# Reshaping a nanobody against a phosphotransferase EIIB protein

The target is a Lachnospiraceae protein containing a phosphotransferase system EIIB type 2/3 domain: MKKVKILVACGTGINTSTIVCEEVKDICAKAGIPVDIIHCSTNEIPLNADMVDLVCPANAYRQEINKPVLSLVEFVTGIGKEKKAAILVEKLRELAGE

The starting binder is a nanobody: QVQLVESGGGLVQAGGSLRLSCTASGYTFSRYNEAWYRQAPGKERELVAAINPRGKILYADSVKGRFTISRDNTKNTVSLQMDSLKPEDTAVYYCNAVFLSFRDYARYEFWGQGTQVTVSS

The predicted pose of the binder on its target:
Amino acid sequence: MKKVKILVACGTGINTSTIVCEEVKDICAKAGIPVDIIHCSTNEIPLNADMVDLVCPANAYRQEINKPVLSLVEFVTGIGKEKKAAILVEKLRELAGE
Amino acid sequence: QVQLVESGGGLVQAGGSLRLSCTASGYTFSRYNEAWYRQAPGKERELVAAINPRGKILYADSVKGRFTISRDNTKNTVSLQMDSLKPEDTAVYYCNAVFLSFRDYARYEFWGQGTQVTVSS
Repeated sequence: MKKVKILVACGTGINTSTIVCEEVKDICAKAGIPVDIIHCSTNEIPLNADMVDLVCPANAYRQEINKPVLSLVEFVTGIGKEKKAAILVEKLRELAGE
Repeated sequence: QVQLVESGGGLVQAGGSLRLSCTASGYTFSRYNEAWYRQAPGKERELVAAINPRGKILYADSVKGRFTISRDNTKNTVSLQMDSLKPEDTAVYYCNAVFLSFRDYARYEFWGQGTQVTVSS
């Protein structure tokens, strides 16, 4: 399996991206998917997207970029988290070339 | 230990040009995103231009087509060529460097002290 690189992004001045990063890490460990994760603020996505395989904003991100985007706002709100985790695993397996 | 030193600011007439330079030391320059920000009196600091390690460049809409960012990894220098300057470009310009680490999820961010750019009518 290819090691998938993920950019997690959140709003300014918050530890939300760290929480989301740890949840993504836990989900991937349980699913056996090797990943590398970085995090940044939402406004830094356009500068950093070319260095990753998947962009995961912790909000409703609407800017078009040449990378797959999967919002993880559910990991912040806690609502619908299990369903989004399944979607994340499916996307990561696709990117890893399962 | 880490230093970002800006130079090239000054007073210039509208329509003129300036070239800002930022020389970096104390970190692995080639691995960092490099950027210029500016802050005018009474306003929030805003991004002007940024360049990542792979050469991806972003400009603020207000400077696109007039400003050019470049980096020289052999001299540890990021530069901002500012052409067709307007009074609205008057601000303190800051050099910024950011590294996002896959190893420890850490963000390493450094700022210069700033250089004044003043554009007279």

The site combines a target strand, D36 to C40, with a helical stretch carrying E44, P46, L47 and N48 and the loop from D50 to V52. The nanobody's CDR3 lies along the strand, while CDR1 and CDR2 gather around the target's L47. Numbering is sequential along each chain, without an antibody scheme.

All structures and binding changes here are computational predictions, not measurements. Each design is built on the current lead and compared with it, beginning with the starting sequence.

## Design 1

The swaps are L to R at position 100 and S to H at 101, in CDR3. L100 rests against the target's I38 and N48, while S101 grazes its I37 and I38.

With both, the modelled complex seems far more loosely bound and has no reliable arrangement. A charge beside hydrophobic I38 could be costly, but the histidine may share the blame.

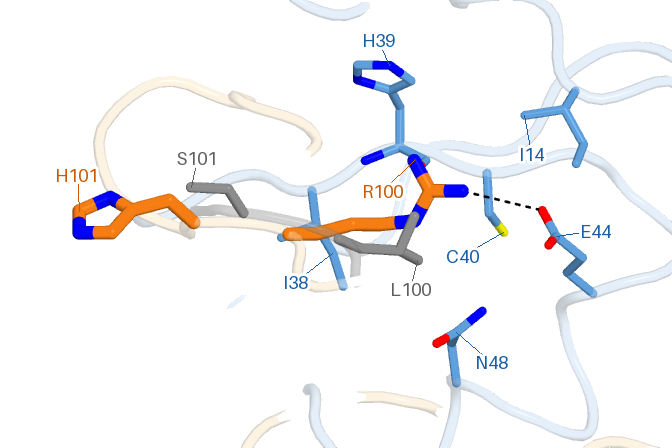
L to R at 100 and S to H at 101 near the target's I38, H39 and N48, with old side chains gray, new ones orange and target residues blue. Throughout, dashed lines are the polar contacts of just the one model drawn; the description keeps to bonds found in a majority of the models.

## Design 2

Next come A to R at position 50, in CDR2, and Y to T at 105, in CDR3. A50 touches the target's L47. Y105 leans on the target's I37, and its backbone hydrogen-bonds to H39.

The predicted consequence for complex formation is a loss, and the binder's placement becomes uncertain. Arginine may be too large beside L47, though this pair cannot separate the two swaps.

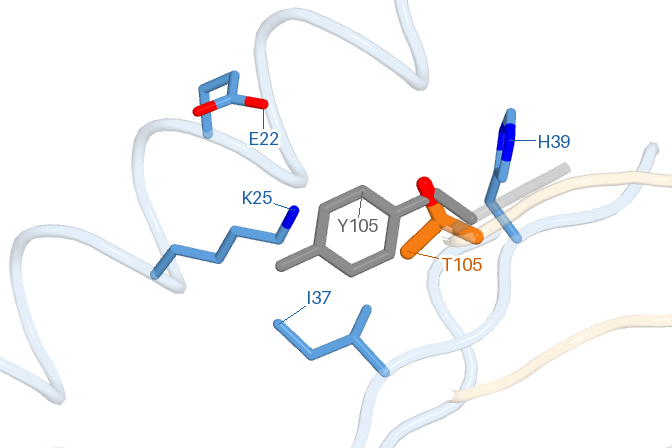
Y to T at 105, with the target's E22, K25, I37 and H39.

## Design 3

This design has Y to F at position 32, in CDR1, and L to V at 58, in CDR2. Y32 has no persistent target contact; L58 lies against the target's P46 and L47.

The predicted call is better, and this becomes the current lead. V58 keeps both partners, and F32 remains uninvolved. Binder Y105 gains side-chain contact with the target's H39, while binder L100 loses N48. A shorter residue at 58 might allow closer seating, but neither swap is isolated.

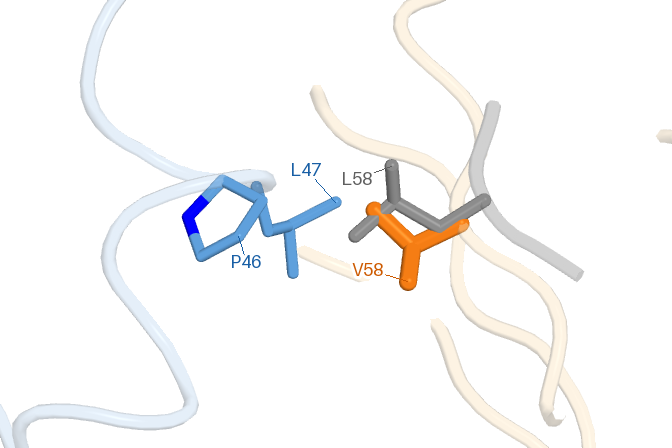
L to V at 58, beside the target's P46 and L47.

## Design 4

The swap is N to S at position 52, in CDR2. N52 touches the target's L47 and hydrogen-bonds to both its backbone and D50.

Relative to the current lead, the predicted interaction is weaker. Serine still touches L47 but loses the hydrogen bonds, probably lacking the amide's reach. New contacts, from the binder's own L47 to target N43 and from binder L100 to target N48, do not compensate.

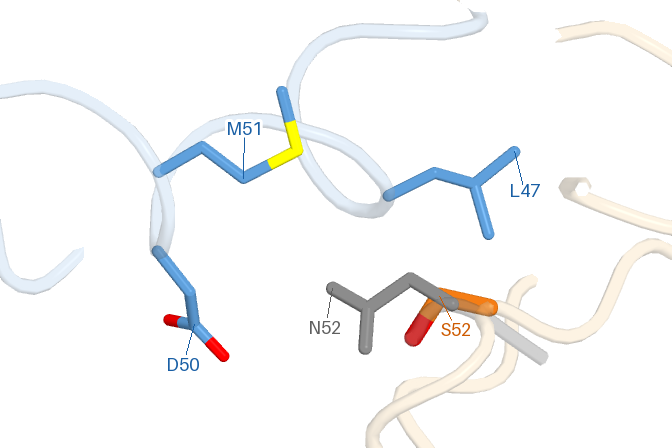
N to S at 52, with the target's L47, D50 and M51.

## Design 5

Here we have I to V at position 51, a CDR2 residue that only brushes the target's L47.

Predicted affinity is similar, so the lead stands. Valine is just as marginal a contact, and the missing methyl group apparently contributes little.

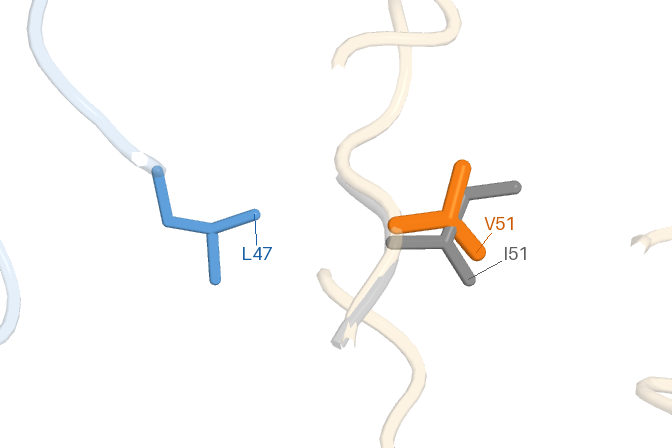
I to V at 51, near the target's L47.

## Design 6

The swap is Y to W at position 105. In the lead, Y105 lies against the target's C21, I37 and H39, with its backbone hydrogen bond to H39.

With tryptophan, the modelled complex seems just as tightly bound, and the tyrosine stays. The larger ring keeps those contacts and reaches the target's E22 and K25, while binder L100 regains N48. Evidently, covering more surface need not help.

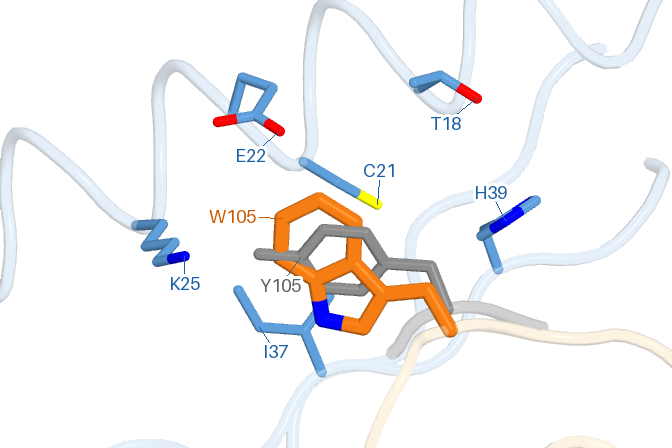
Y to W at 105, among the target's C21, E22, K25, I37 and H39.

## Design 7

This design pairs P to I at position 53, in CDR2, with S to M at 101. P53 contacts the target's M51, and S101 skims its I37 and I38.

The computed effect on complex formation is a large loss. The new residues keep the same partners, so contacts do not explain it. Removing proline could loosen CDR2, or methionine could disturb CDR3.

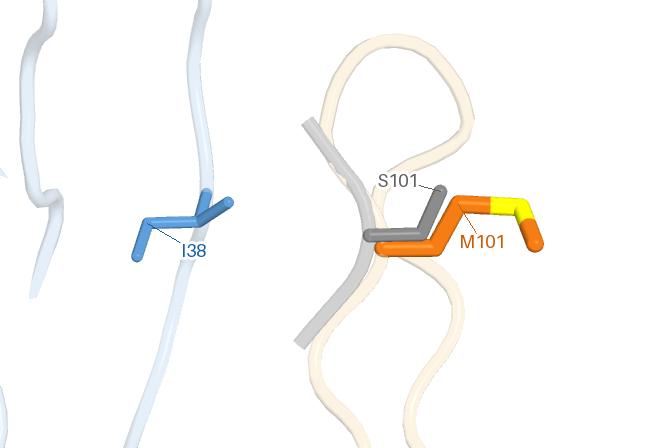
S to M at 101, next to the target's I38.

## Design 8

Now comes V to W at position 58, where valine meets the target's P46 and L47.

The prediction comes out worse. Tryptophan holds on to P46 but loses L47, suggesting that the broad ring cannot nestle against both as the aliphatic side chains do.

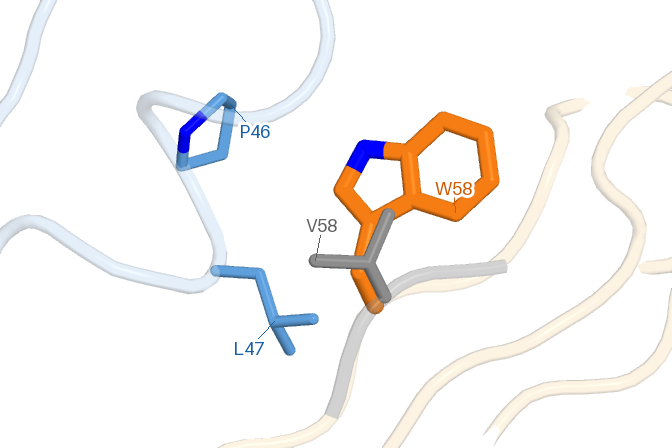
V to W at 58, with the target's P46 and L47.

## Design 9

The swaps are A to V at position 50, which contacts the target's L47, and L to I at 100, which contacts its I38.

Against the current lead, they make the predicted interaction much weaker, with no dependable binding geometry. Both are chemically mild but introduce a branch next to the backbone, which a snug site may not accommodate. Either could be responsible.

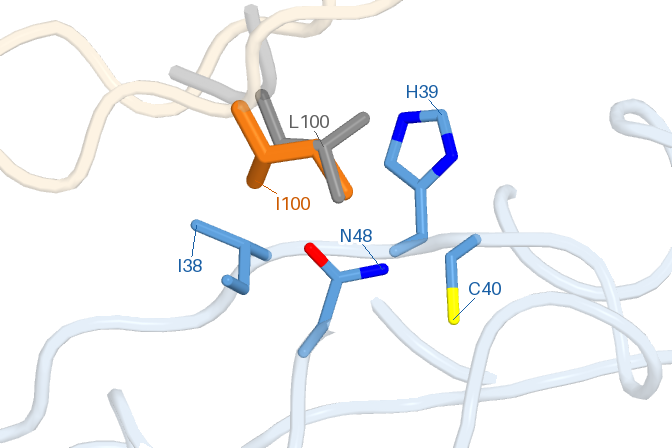
L to I at 100, near the target's I38, H39, C40 and N48.

## Design 10

Here V to L at position 58 accompanies F to L at 99, in CDR3. V58 sits against the target's P46 and L47; F99 makes no lasting target contact.

Expected affinity is lower, although L58 has the same partners and L99 still has none. This agrees with design 3 in hinting at a preference for valine, but F99 might instead be supporting the loop.

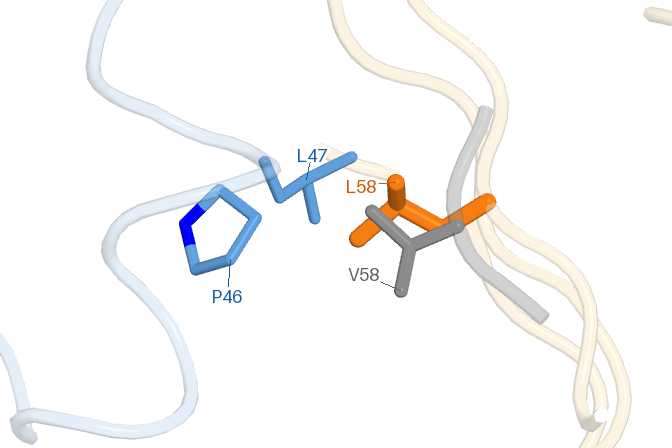
V to L at 58, alongside the target's P46 and L47.

## Design 11

The swap is N to F at position 33, in CDR1. N33 touches the target's L47 and hydrogen-bonds to N48.

With phenylalanine, the predicted complex seems much looser and has no well-defined orientation. The ring cannot replace the hydrogen bond and probably crowds the site too.

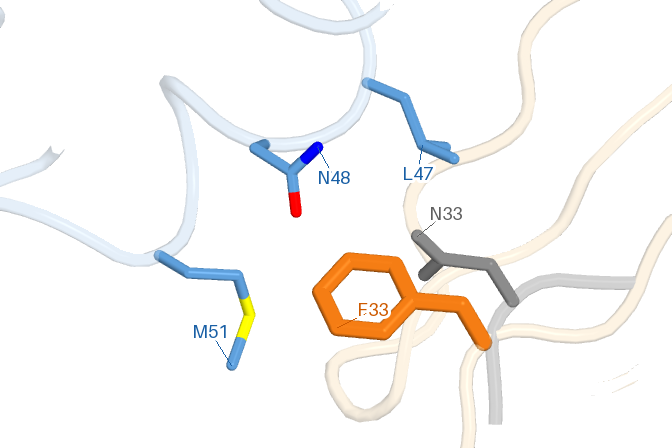
N to F at 33, with the target's L47, N48 and M51.

## Design 12

Next is R to T at position 107, in CDR3, where arginine forms a salt bridge with the target's E44.

For complex formation, the prediction is a heavy loss, and the binder can no longer be placed with confidence. Threonine is short and neutral, so the ion pair is likely an important anchor.

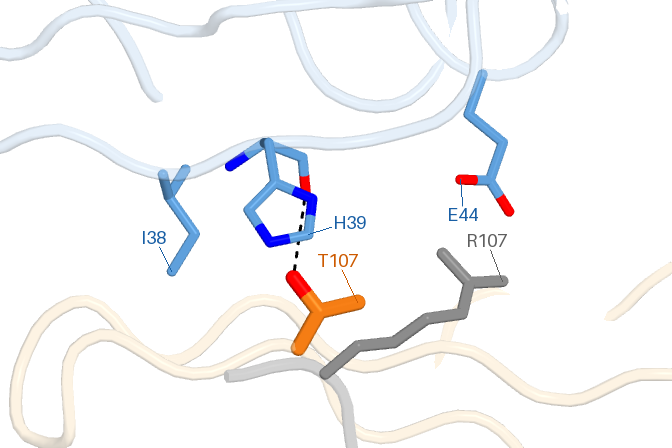
R to T at 107, near the target's I38, H39 and E44.

## Design 13

This design combines N to F at position 33 with P to V at 53. N33 engages the target's L47 and N48, and P53 rests on its M51.

The computed verdict is far worse, without a trustworthy pose. F33 did this alone in design 11, so we learn little about the valine except that it offers no rescue.

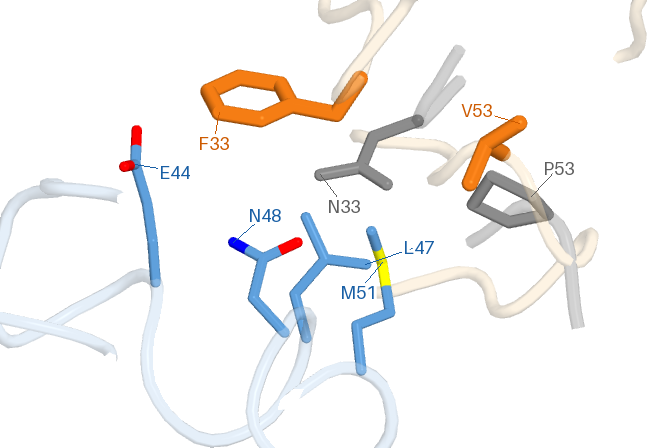
N to F at 33 and P to V at 53, around the target's L47, N48 and M51.

## Design 14

The swaps are K to L at position 56, in CDR2, and A to G at 106, in CDR3. K56 lies at the fringe of the target's P46, L47 and D50; A106 has no consistent target contact.

The pair makes the predicted interaction stronger, and both swaps enter the lead. L56 settles against the target's L47, while G106 stays clear. Binder R54 trades a hydrogen bond to the target's D50 backbone for packing and a salt bridge with that residue, and binder L100 regains N48. More hydrophobic cover for L47 is a plausible cause, but glycine may also help CDR3 adjust.

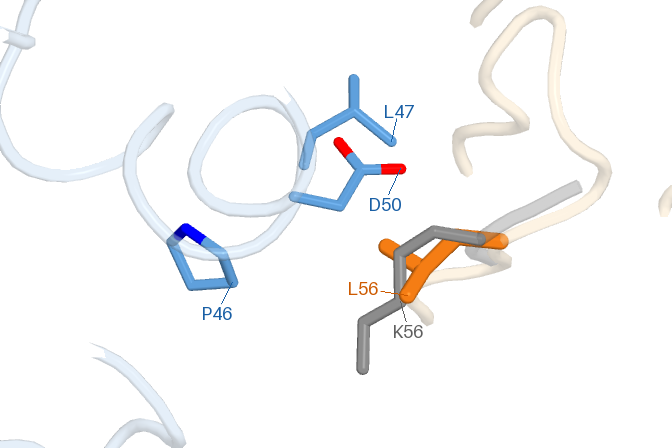
K to L at 56, beside the target's P46, L47 and D50.

## Design 15

Here the swap is L to D at position 100. The leucine now sits among the target's I38, N48 and M51.

Predicted affinity is far lower, and no convincing arrangement emerges. Aspartate probably pays to shed water in this largely hydrophobic spot. This swap stands alone, giving firmer evidence than design 1 that charge is unwelcome here.

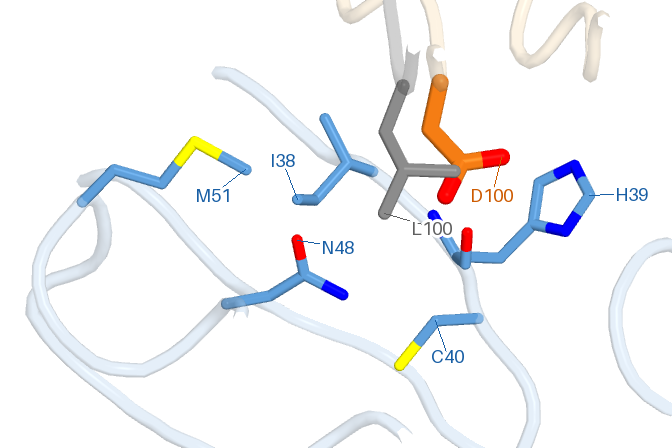
L to D at 100, with the target's I38, N48 and M51.

## Design 16

The swap is Y to T at position 105, this time alone. Y105 touches the target's C21, E22, I37 and H39, and its backbone hydrogen-bonds to H39.

With threonine, the modelled complex seems more tightly bound, and this becomes the lead. T105 keeps the backbone bond, contacts the target's C21, K25 and I37, and adds hydrogen bonds to K25 and the I37 backbone. Binder F102 also reaches target M51. A hydroxyl close to the main chain apparently offers what neither aromatic ring could. This points to arginine 50 as the trouble in design 2, although the background has since changed.

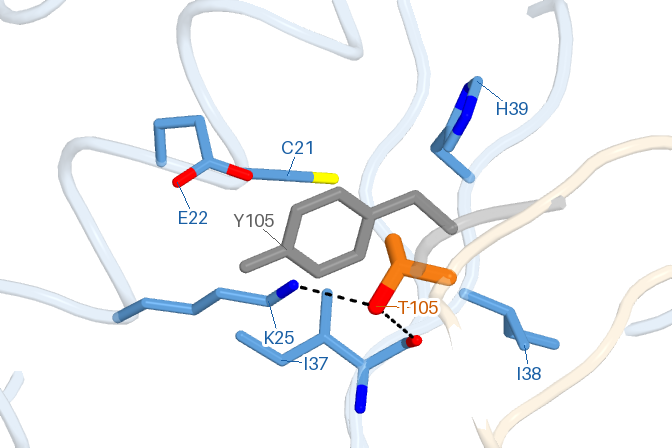
Y to T at 105, among the target's C21, K25, I37 and H39.

## Design 17

Next is N to G at position 33, where asparagine contacts the target's L47 and hydrogen-bonds to N48.

The predicted result for complex formation is a loss. Glycine makes no sustained contact, and binder N52 also loses its packing against L47. Since both a larger residue and a smaller one fare worse, asparagine's size and polar tip probably both matter.

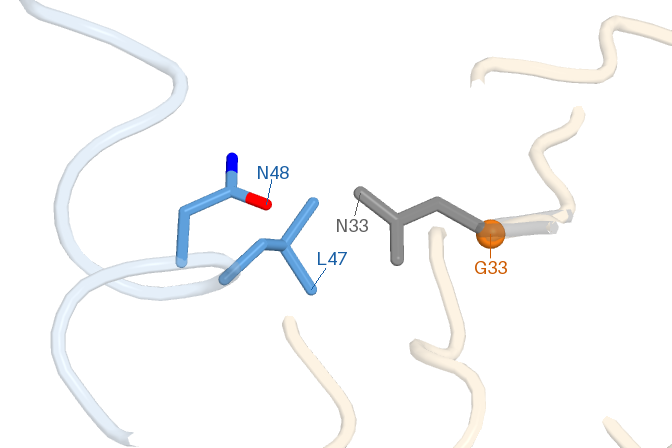
N to G at 33, by the target's L47 and N48.

## Design 18

The swaps are A to I at position 50 and F to Q at 102, in CDR3. A50 meets the target's L47, while F102 spreads across its K5, D36, I37, I38, M51 and V52.

The predicted call is far worse, with the binding mode unresolved. Glutamine would cover that patch poorly, and isoleucine may crowd L47, but their effects cannot be separated.

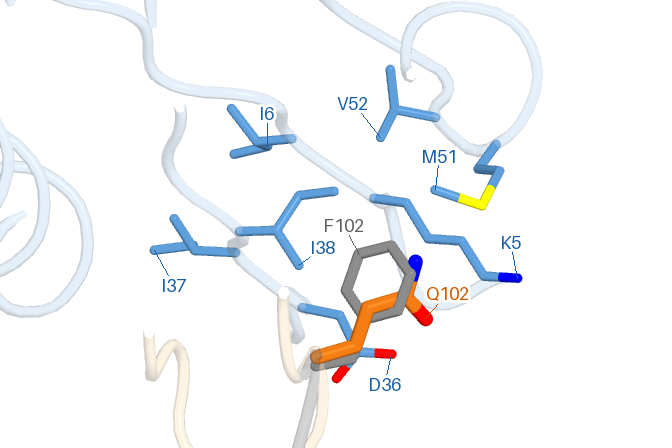
F to Q at 102, with the target's K5, D36, I37, I38, M51 and V52.

## What the target wants

Design 16 is the best overall, with a confidently modelled interface and predicted binding far better than the start. It carries Y to F at 32, K to L at 56, L to V at 58, Y to T at 105 and A to G at 106.

Its sequence is: QVQLVESGGGLVQAGGSLRLSCTASGYTFSRFNEAWYRQAPGKERELVAAINPRGLIVYADSVKGRFTISRDNTKNTVSLQMDSLKPEDTAVYYCNAVFLSFRDTGRYEFWGQGTQVTVSS

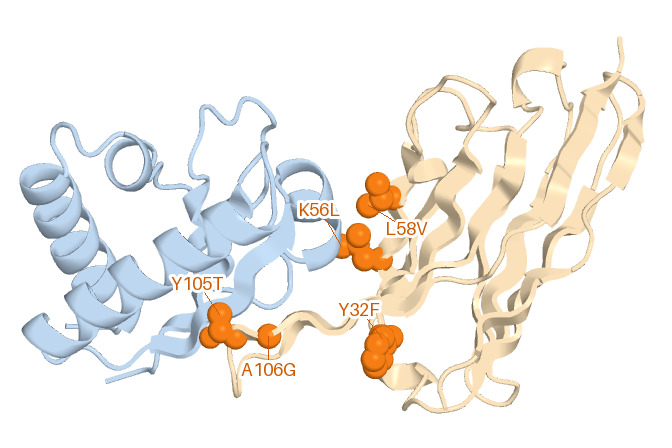
The final complex, with the target pale blue, the binder pale orange and side chains changed from the start as orange spheres.

Around the target's L47, the predictions favor modest nonpolar side chains: binder A50, L56 and V58, although their support comes mostly from paired swaps. Beside them, they favor asparagines at binder positions 33 and 52, hydrogen-bonding to the target's N48, L47 backbone and D50. Binder R54 also pairs with D50, but was never varied.

Along the target's strand, they favor binder L100 and F102 over I38 and M51, a small hydroxyl-bearing T105 at K25 and the I37 backbone, and R107 opposite E44.

They argue against charge at binder position 100, a bulky ring at 33 or 58, and shortening N33, N52 or R107. Enlarging A50 or replacing P53, S101 or F102 also looks risky, though those changes were only tried in combination.